# Designing a minibinder against a bacterial hemerythrin domain-containing protein

Let's begin with a tryptophan. It sits on a helix of our target, a bacterial hemerythrin domain-containing protein, in a nonpolar patch it shares with a phenylalanine, a valine and several prolines. An aspartate and a glutamate add negative charge nearby.

Here is the target: MTDMQKVDPEKYAAVADNFVYVHRALRRDLDRIIDGGEELFQSDFPRFARILEKHSELEDQLFFPALEERAPGITRESDDQHQQVETLVADLATGKCNDTAKSLLQLRELLHSHLEEEEQKVMPAMMDHFEAAEIWALDGRIMEFCSPEFMQEMLPWWFEHIVAEDRVCVAQNMAVGVPADFLPVLCQWIAAGLTESEWAELTEKVPALKIPTPS

And here is the starting minibinder: MTKEQLLELVDALRRAGYEFKSDEEDLENIDEVDIVDLYFENTESGRRITVEYDSKKKSASMTFEKIEN

The two are predicted to dock like this:
């Protein structure tokens, strides 16, 4: 629901990329892979797995330690769920599952439950225990954990798998949180995930993404 | 990260206003050394980006820093 967004829009904007918009893309991509059968599993599940692993690592290395200092114990269940998800993803990725379709449905149920735990408990705790500026400072450190190769893969995937209004929200957050002289680099990767009309619509609504063309 | 993906990153940095400060031969010969540091500076913003490329691992990392005044 959007109750947290209405109560504290500034803090919500700071947490939403990681805890709402990445989560929506993960849910959509997994559903698409499940619906697409064996061929799509073979071609696209490895990318899904890499992105999910990095998302969980980012939480484990950046957000959860900061939150645990202020609210000890609040991330324990999510940490346990990261391990359960990792095990099942590894079994799927290495062909150790007897019934791939059944295991994908098990992963979906486990992942949805895990993402809901974060959205219902971890995200509100972040908003309760931090000022917005502190959350933005954590967000500013995300790039310390992301290689250029990962960003080139993740950003087009992310924008492809969220809806137009979510794209506007994420882009507005990036314009606030990303150094202005680096934002054009990221925009090139974002645009690779969108059609020309989708990119045009996004940049009309978020003019900060328009890259001046040097000549 | 392939050499082609690395070159796309270099082009993206140049389009964003970063001047390439390393030797072009280092970029052309990227696969001939184990580890190469590629330097980019934007004097208008006062930032420096270092891209470290490991040709054996086919991986890159980026470091962001302020240009000293």
């Amino acid at each position: 629901m959007t109750d947290m967004q209405k109560v504290d829009p500034e803090k919500y904007a700071a947490v939403a990329d990681n805890f709402v918009y990445v989560h929506r893309a993960l849910r959509r991509d997994l559903d698409r892979i499940i619906d697409g059968g064996e061929e799509l599993f073979q071609s696209d599940f490895p990318r899904f797995a890499r992105i999910l692993e990095k998302h969980s690592e980012l939480e484990d290395q950046l957000f959860f330690p900061a939150l645990e200092e202020r609210a000890p114990g609040i991330t324990r269940e999510s940490d346990d769920q990261h391990q359960q998800v990792e095990t099942l993803v590894a079994d799927l990725a290495t062909g150790k599952c007897n019934d791939t379709a059944k295991s994908l449905l098990q992963l979906r149920e486990l992942l949805h439950s895990h993402l809901e735990e974060e959205e219902q408990k971890v995200m509100p705790a972040m908003m309760d225990h931090f000022e917005a500026a502190e959350i933005w400072a954590l967000d500013g450190r995300i790039m310390e954990f992301c290689s250029p190769e990962f960003m080139q893969e993740m950003l087009p995937w992310w924008f492809e798998h969220i809806v137009a209004e979510d794209r506007v929200c994420v882009a507005q957050n990036m314009a606030v949180g990303v150094p202005a002289d680096f934002l054009p680099v990221l925009c090139q990767w974002i645009a690779a995930g969108l059609t020309e009309s989708e990119w045009a619509e996004l940049t009309e609504k978020v003019p900060a993404l328009k890259i001046p063309t040097p000549s | 990260m392939t050499k082609e993906q690395l070159l796309e990153l270099v082009d993206a940095l140049r389009r964003a206003g970063y001047e390439f400060k390393s030797d072009e031969e280092d970029l052309e010969n990227i696969d001939e050394v184990d580890i190469v540091d590629l330097y980019f500076e934007n004097t208008e913003s006062g930032r420096r980006i270092t891209v470290e490329y490991d040709s054996k691992k086919k991986s890159a990392s980026m470091t962001f820093e302020k240009i000293e005044n």

Every complex we discuss is modeled, and every outcome is a prediction rather than a measurement.

Positions 1 to 69 belong to the binder, and all three-digit positions belong to the target. The binder presents its first helix, its second and third strands and several loops. We compare each mutant with the parent sequence, the best design so far, and carry mutations forward only when the mutant outperforms it.

## The rim around target D181 and Q188

Our first mutant is Q5→E + R47→Y + K58→R. R47, on strand 2, rests against P179 and forms a salt bridge with D181, while Q5 and K58 only graze Q152 and E149, respectively. The mutant underperforms in silico. It has no reliable placement on the target. Losing the charge pair is a plausible cause, although three residues change together.

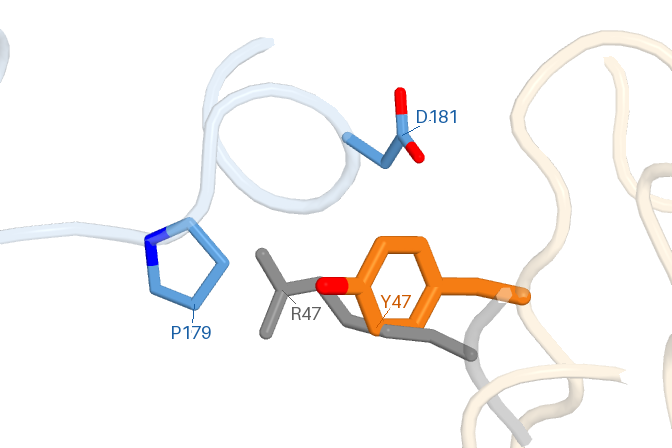
R47→Y beside target P179 and D181, with the old side chain gray, the new one orange and target residues blue. Throughout, dashed lines are the polar contacts of just the one model drawn; the text counts only contacts that most of the models share.

Now take R47→K + A60→L, which changes the same arginine and a strand 3 alanine lying against P148. This pair is expected to reduce affinity. Again the model cannot settle on a complex. Lysine keeps the charge, so perhaps arginine's reach and forked tip matter, or perhaps leucine crowds the proline.

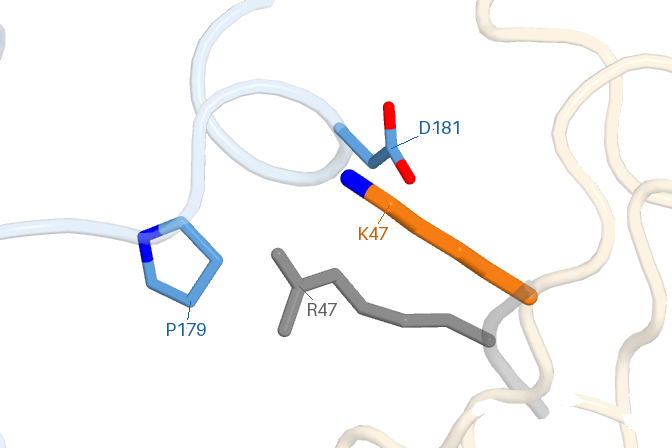
R47→K with target P179 and D181.

In M1→Q + A16→E, we replace the terminal methionine, which covers P148 and E149, and a helix 1 alanine touching P184. The result is inferior by the score. With no dependable structure, we can only suspect lost nonpolar contact or repulsion between the new glutamate and D181.

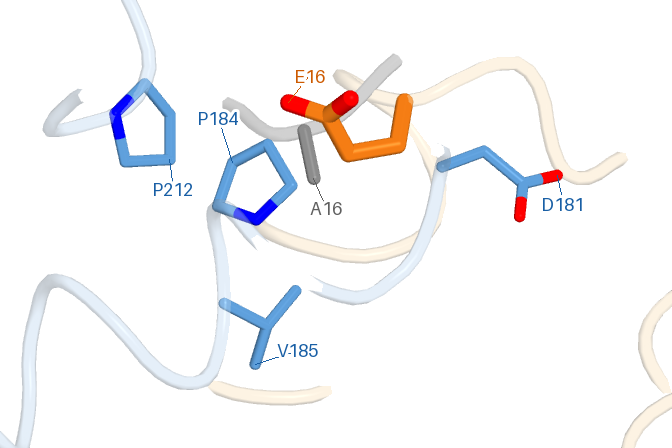
A16→E near target D181, P184 and V185.

R15→K + T43→D alters a helix 1 arginine that hydrogen bonds to Q188 and a loop threonine with no lasting target contact. The mutant performs about the same in silico, so we keep the parent sequence. K15 leans on Q188 without the hydrogen bond, suggesting that this bond contributes little.

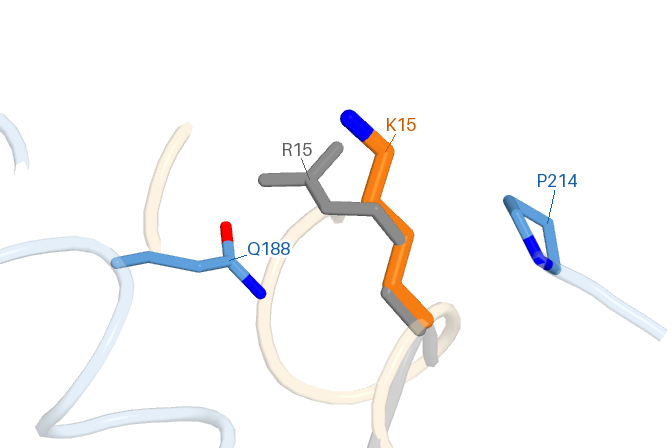
R15→K with target Q188 and P214.

## Helix 1 and the patch around target W189

Consider L9→F + Y18→F + K58→E. L9, on helix 1, touches P148 and W189. Loop residue Y18 lies against D181 and hydrogen bonds to it, while K58 brushes E149. This mutant outperforms the start in silico and becomes the parent sequence. F9 keeps leucine's partners and adds V185, F18 stays against D181 without the bond, and E58 remains marginal. A broader ring probably fills the nonpolar patch better, but this comparison cannot divide the credit.

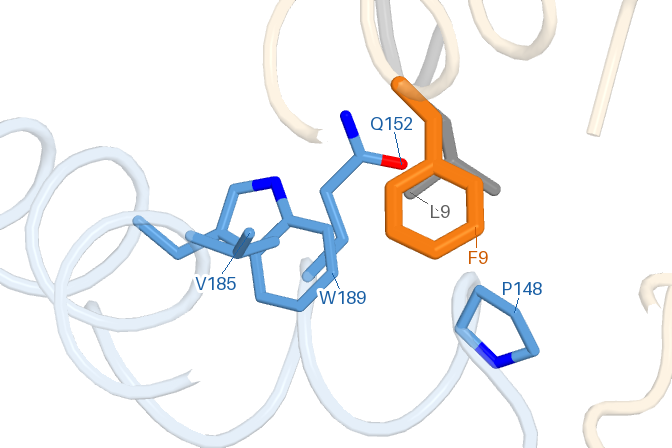
L9→F among target P148, Q152, V185 and W189.

Next comes A12→L + A60→S. In this parent sequence, A12 on helix 1 hardly reaches V185 and Q188, and A60 sits against P148. The pair is expected to enhance affinity greatly, and both mutations carry forward. L12 lies across V185, Q188 and W189, while S60 hydrogen bonds to E149 through both backbone and side chain. R15 loses its bond to Q188. Leucine may fill space that alanine leaves empty, and serine may anchor the strand; either or both could drive the gain.

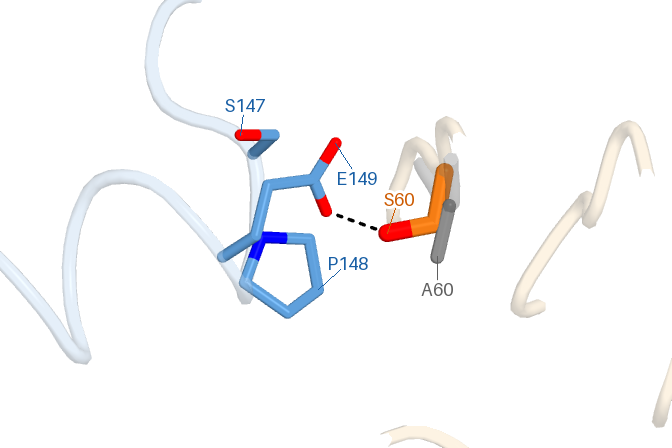
A60→S beside target S147, P148 and E149.

What about F9→L + R47→I? The ring spans P148, V185 and W189, and the arginine touches P179 while pairing with D181. The mutant is far inferior by the score, and its position on the target becomes uncertain. The starting design docks with L9, so suspicion falls more on isoleucine, which cannot form the salt bridge.

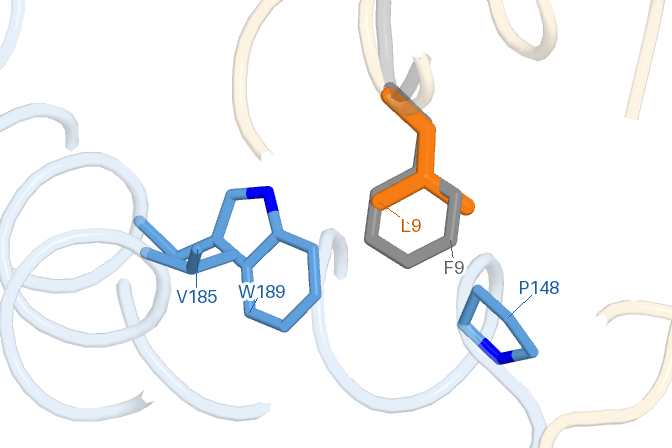
F9→L with target P148, V185 and W189.

## Strand 3 and the surrounding loops

E58→F + F64→L changes two strand 3 residues. E58 skims E149, whereas F64 presses against M143 and F182. In silico, the mutant underperforms. F58 still makes little contact, and L64 keeps F182 but trades M143 for P179. Nearby, N42 gains a hydrogen bond to D181 as S45 stops packing there. Leucine may be too small to bridge the methionine and phenylalanine.

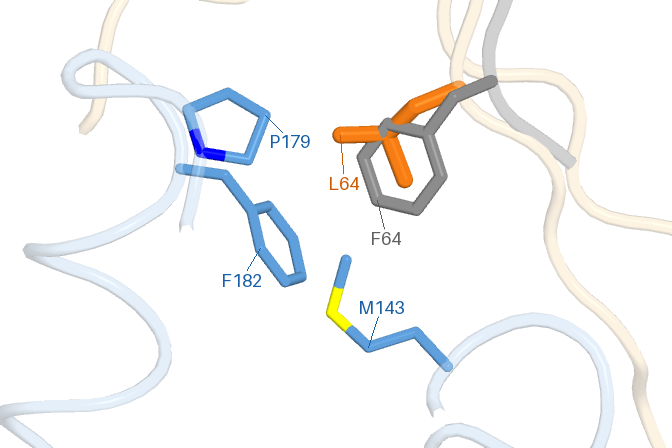
F64→L with target M143, P179 and F182.

With L12→M + S60→G, we change the leucine covering V185, Q188 and W189 and the serine bonded to E149. A large reduction in affinity is expected. M12 retains leucine's partners, but G60 loses the bonds and only brushes S147 and P148. A new backbone bond from M1 to E149 does not rescue the mutant. Glycine is the likelier culprit, since it removes the hydroxyl and can loosen a strand.

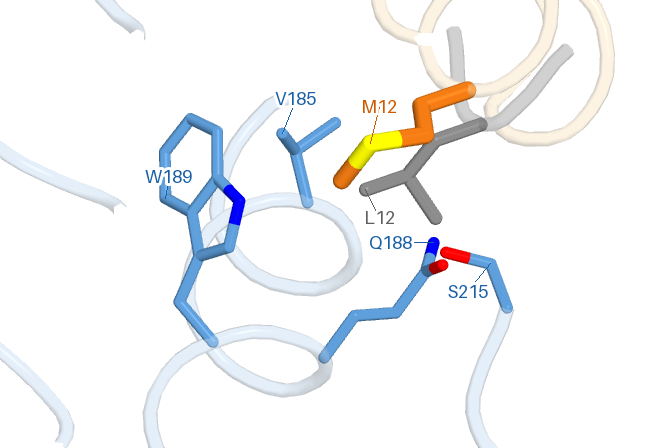
L12→M against target V185, Q188 and W189.

M1→R + S59→Y replaces the methionine on P148 and E149 and a strand 3 serine that scarcely meets E149. This mutant underperforms badly in silico. R1 finds no stable partner, and Y59 merely skims F145, C146 and S147. Q5 now touches E149, but S60 loses its backbone bond there. A disturbed fit around E149 may explain the drop.

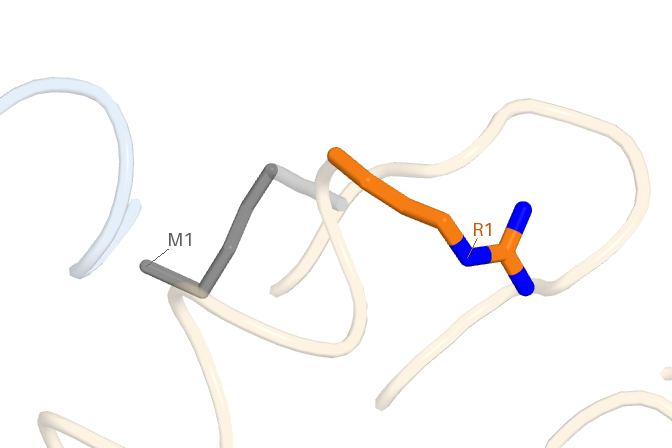
M1→R, with the old binder laid onto the new pose and no target residue near enough to draw.

Turn to R15→V + S45→R. R15 now rests on P214, and loop residue S45 nestles against D181 with a hydrogen bond. By the score, the mutant is far inferior. V15 hardly reaches P214, and R45 touches D181 with neither a hydrogen bond nor a salt bridge. Opposite charges need suitable geometry to pair, and a short hydroxyl side chain seems better placed here.

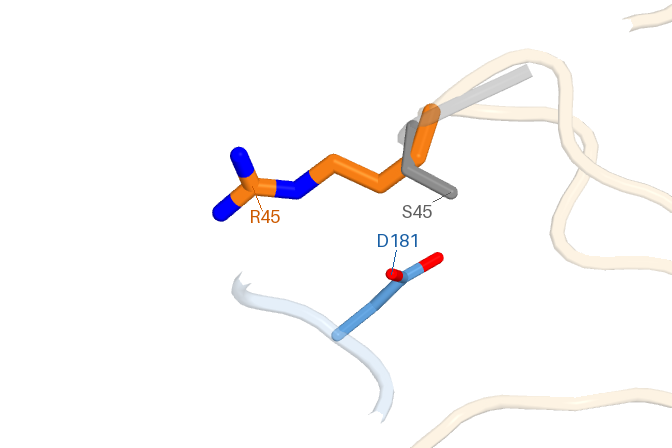
S45→R beside target D181.

In E8→Q + S45→T + M62→F, the old residues are a helix 1 glutamate without a regular partner, that same serine, and a strand 3 methionine touching P148 and F182. Together the mutations are expected to reduce affinity. Q8 grazes Q152, T45 preserves the D181 bond, and N42 adds another. F62 keeps methionine's partners and also reaches M143, S147 and M151. These richer contacts do not explain the result.

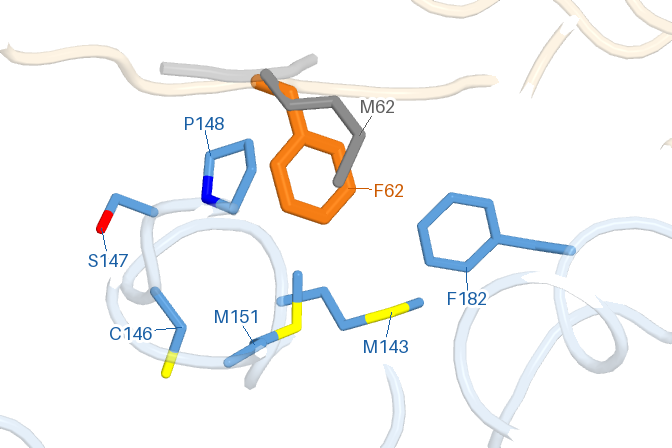
M62→F among target M143, S147, P148, M151 and F182.

F18→Q + F64→H exchanges two phenyl rings, the first against D181 and the second against M143 and F182. The mutant underperforms by a wide margin in silico and yields no trustworthy complex. Both replacements are more polar, so they may be costlier to bury, though we cannot separate their effects.

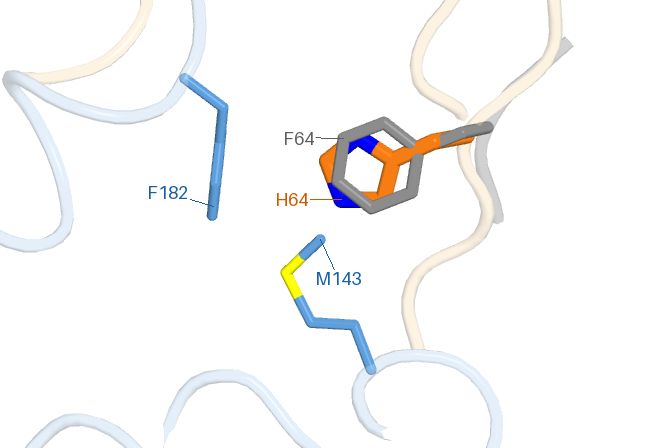
F64→H near target M143 and F182, with the mutant laid onto the earlier design's pose.

## The edge and inner face of helix 1

Now look at R15→D + I30→A. R15 touches P214, and I30, on helix 2, has no persistent target contact. The mutant is superior by the score and takes over as the parent sequence. Neither new residue steadily touches the target, so the contacts offer no explanation, and we cannot tell which mutation helps.

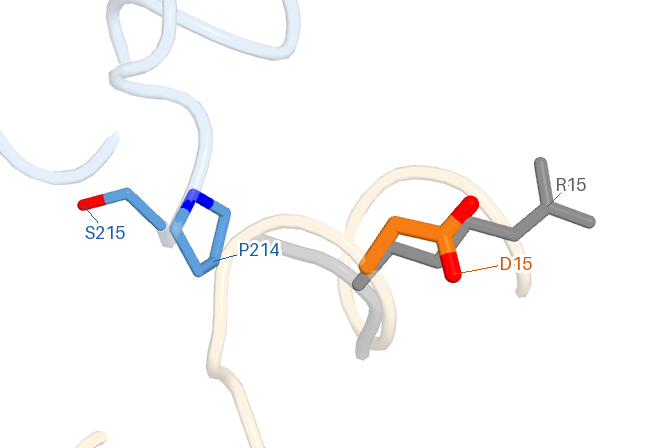
R15→D with target P214 and S215.

F9→K + F18→Y changes the ring that now contacts P148, F182, V185 and W189, along with the ring beside D181. We expect sharply reduced affinity from this prediction, and no convincing docked arrangement emerges. Because the starting design accommodates Y18, the likelier problem is lysine's charge in a nonpolar patch.

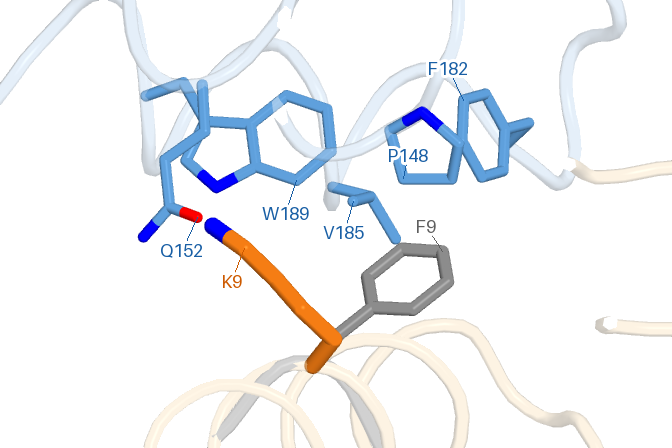
F9→K among target P148, F182, V185 and W189, with the mutant laid onto the earlier design's pose.

In A16→K + F18→Q, the alanine lightly touches D181, P184 and V185, and the phenylalanine lies against D181. This combination is much inferior by the score. K16 contacts P184 and V185 and hydrogen bonds to Q188, while Q18 bonds to the backbone of D181. However, F9 loses V185, and R47 loses both P179 and its salt bridge. The new bonds appear to come at the expense of more valuable interactions.

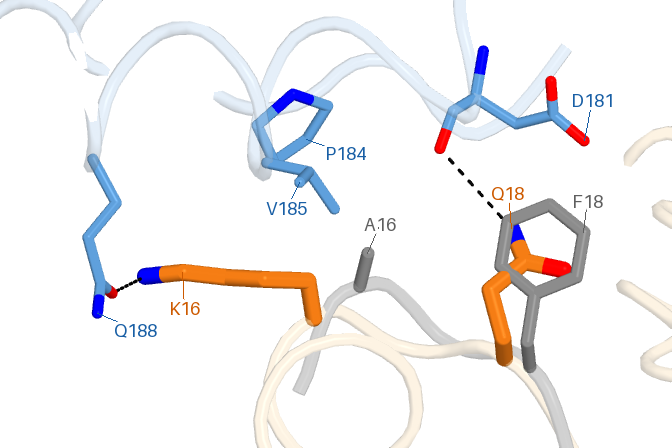
A16→K + F18→Q with target D181, P184, V185 and Q188.

Then there is M1→E + F9→Y, affecting the methionine on P148 and E149 and the ring in the W189 patch. The mutant strongly underperforms in silico. Y9 keeps all of phenylalanine's partners, but E1 disengages; Q5 picks up E149, and M62 picks up M143. E149 may repel the new glutamate, or burying tyrosine's hydroxyl may be costly.

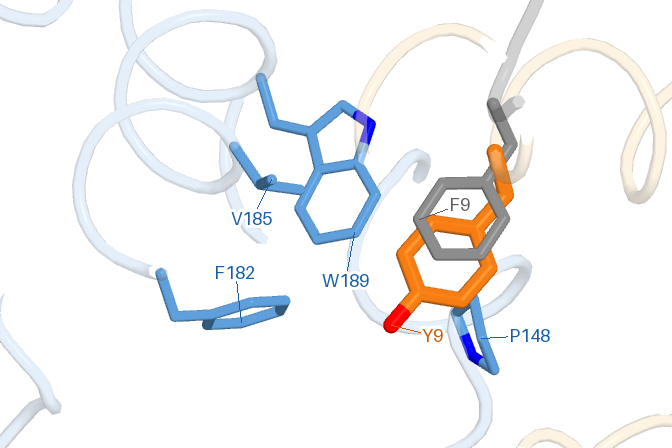
F9→Y among target P148, F182, V185 and W189.

L13→I + I49→E changes two residues that meet F182, from helix 1 and strand 2 respectively. These mutations are expected to reduce affinity substantially. I13 leaves F182 and just brushes V185, E49 stays against F182, and M62 gains M151. A carboxylate probably suits that aromatic surface poorly, and isoleucine's branching may also spoil the helix's fit.

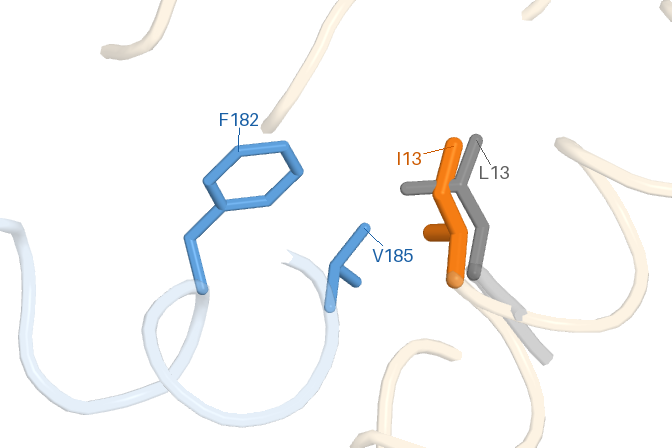
L13→I with target F182 and V185.

## The interface as a whole

The best design carries L9→F + A12→L + R15→D + Y18→F + I30→A + K58→E + A60→S. It far outperforms the start in silico, and its interface is predicted with confidence.

Here is its sequence: MTKEQLLEFVDLLRDAGFEFKSDEEDLENADEVDIVDLYFENTESGRRITVEYDSKKESSSMTFEKIEN

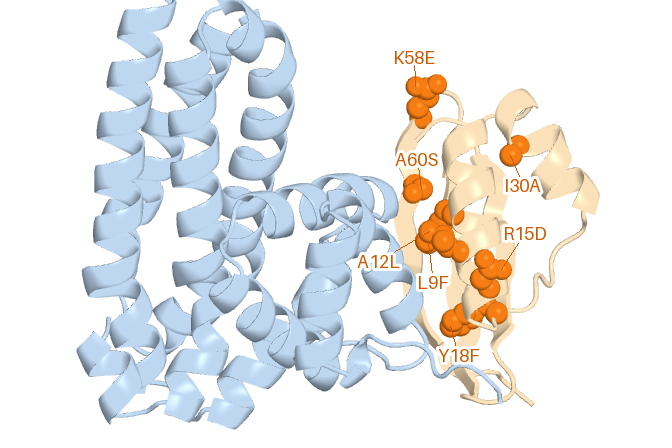
The whole final complex, with the target pale blue, the binder pale orange and side chains that differ from the start as orange spheres.

So what does this target want? The predictions favor a nonpolar core over target P148, F182, V185 and W189. The binder supplies a phenyl ring at 9 and leucine at 12, while L13, I49, M62 and F64 gather around F182, with F64 also reaching M143.

They also favor well-placed partners for the two acidic residues. Target D181 takes arginine at 47, a small hydroxyl side chain at 45 and a ring at 18. Target E149 takes serine at 60, with methionine at 1 alongside.

Since the mutations come in groups, each preference is an inference. With that caution, the predictions argue against charge at 1, 9 or 49, glutamine at 18, a smaller or more polar residue at 64, glycine at 60, and any of the tested replacements for R47. They favor preserving the nonpolar core and its polar anchors over simply adding contacts.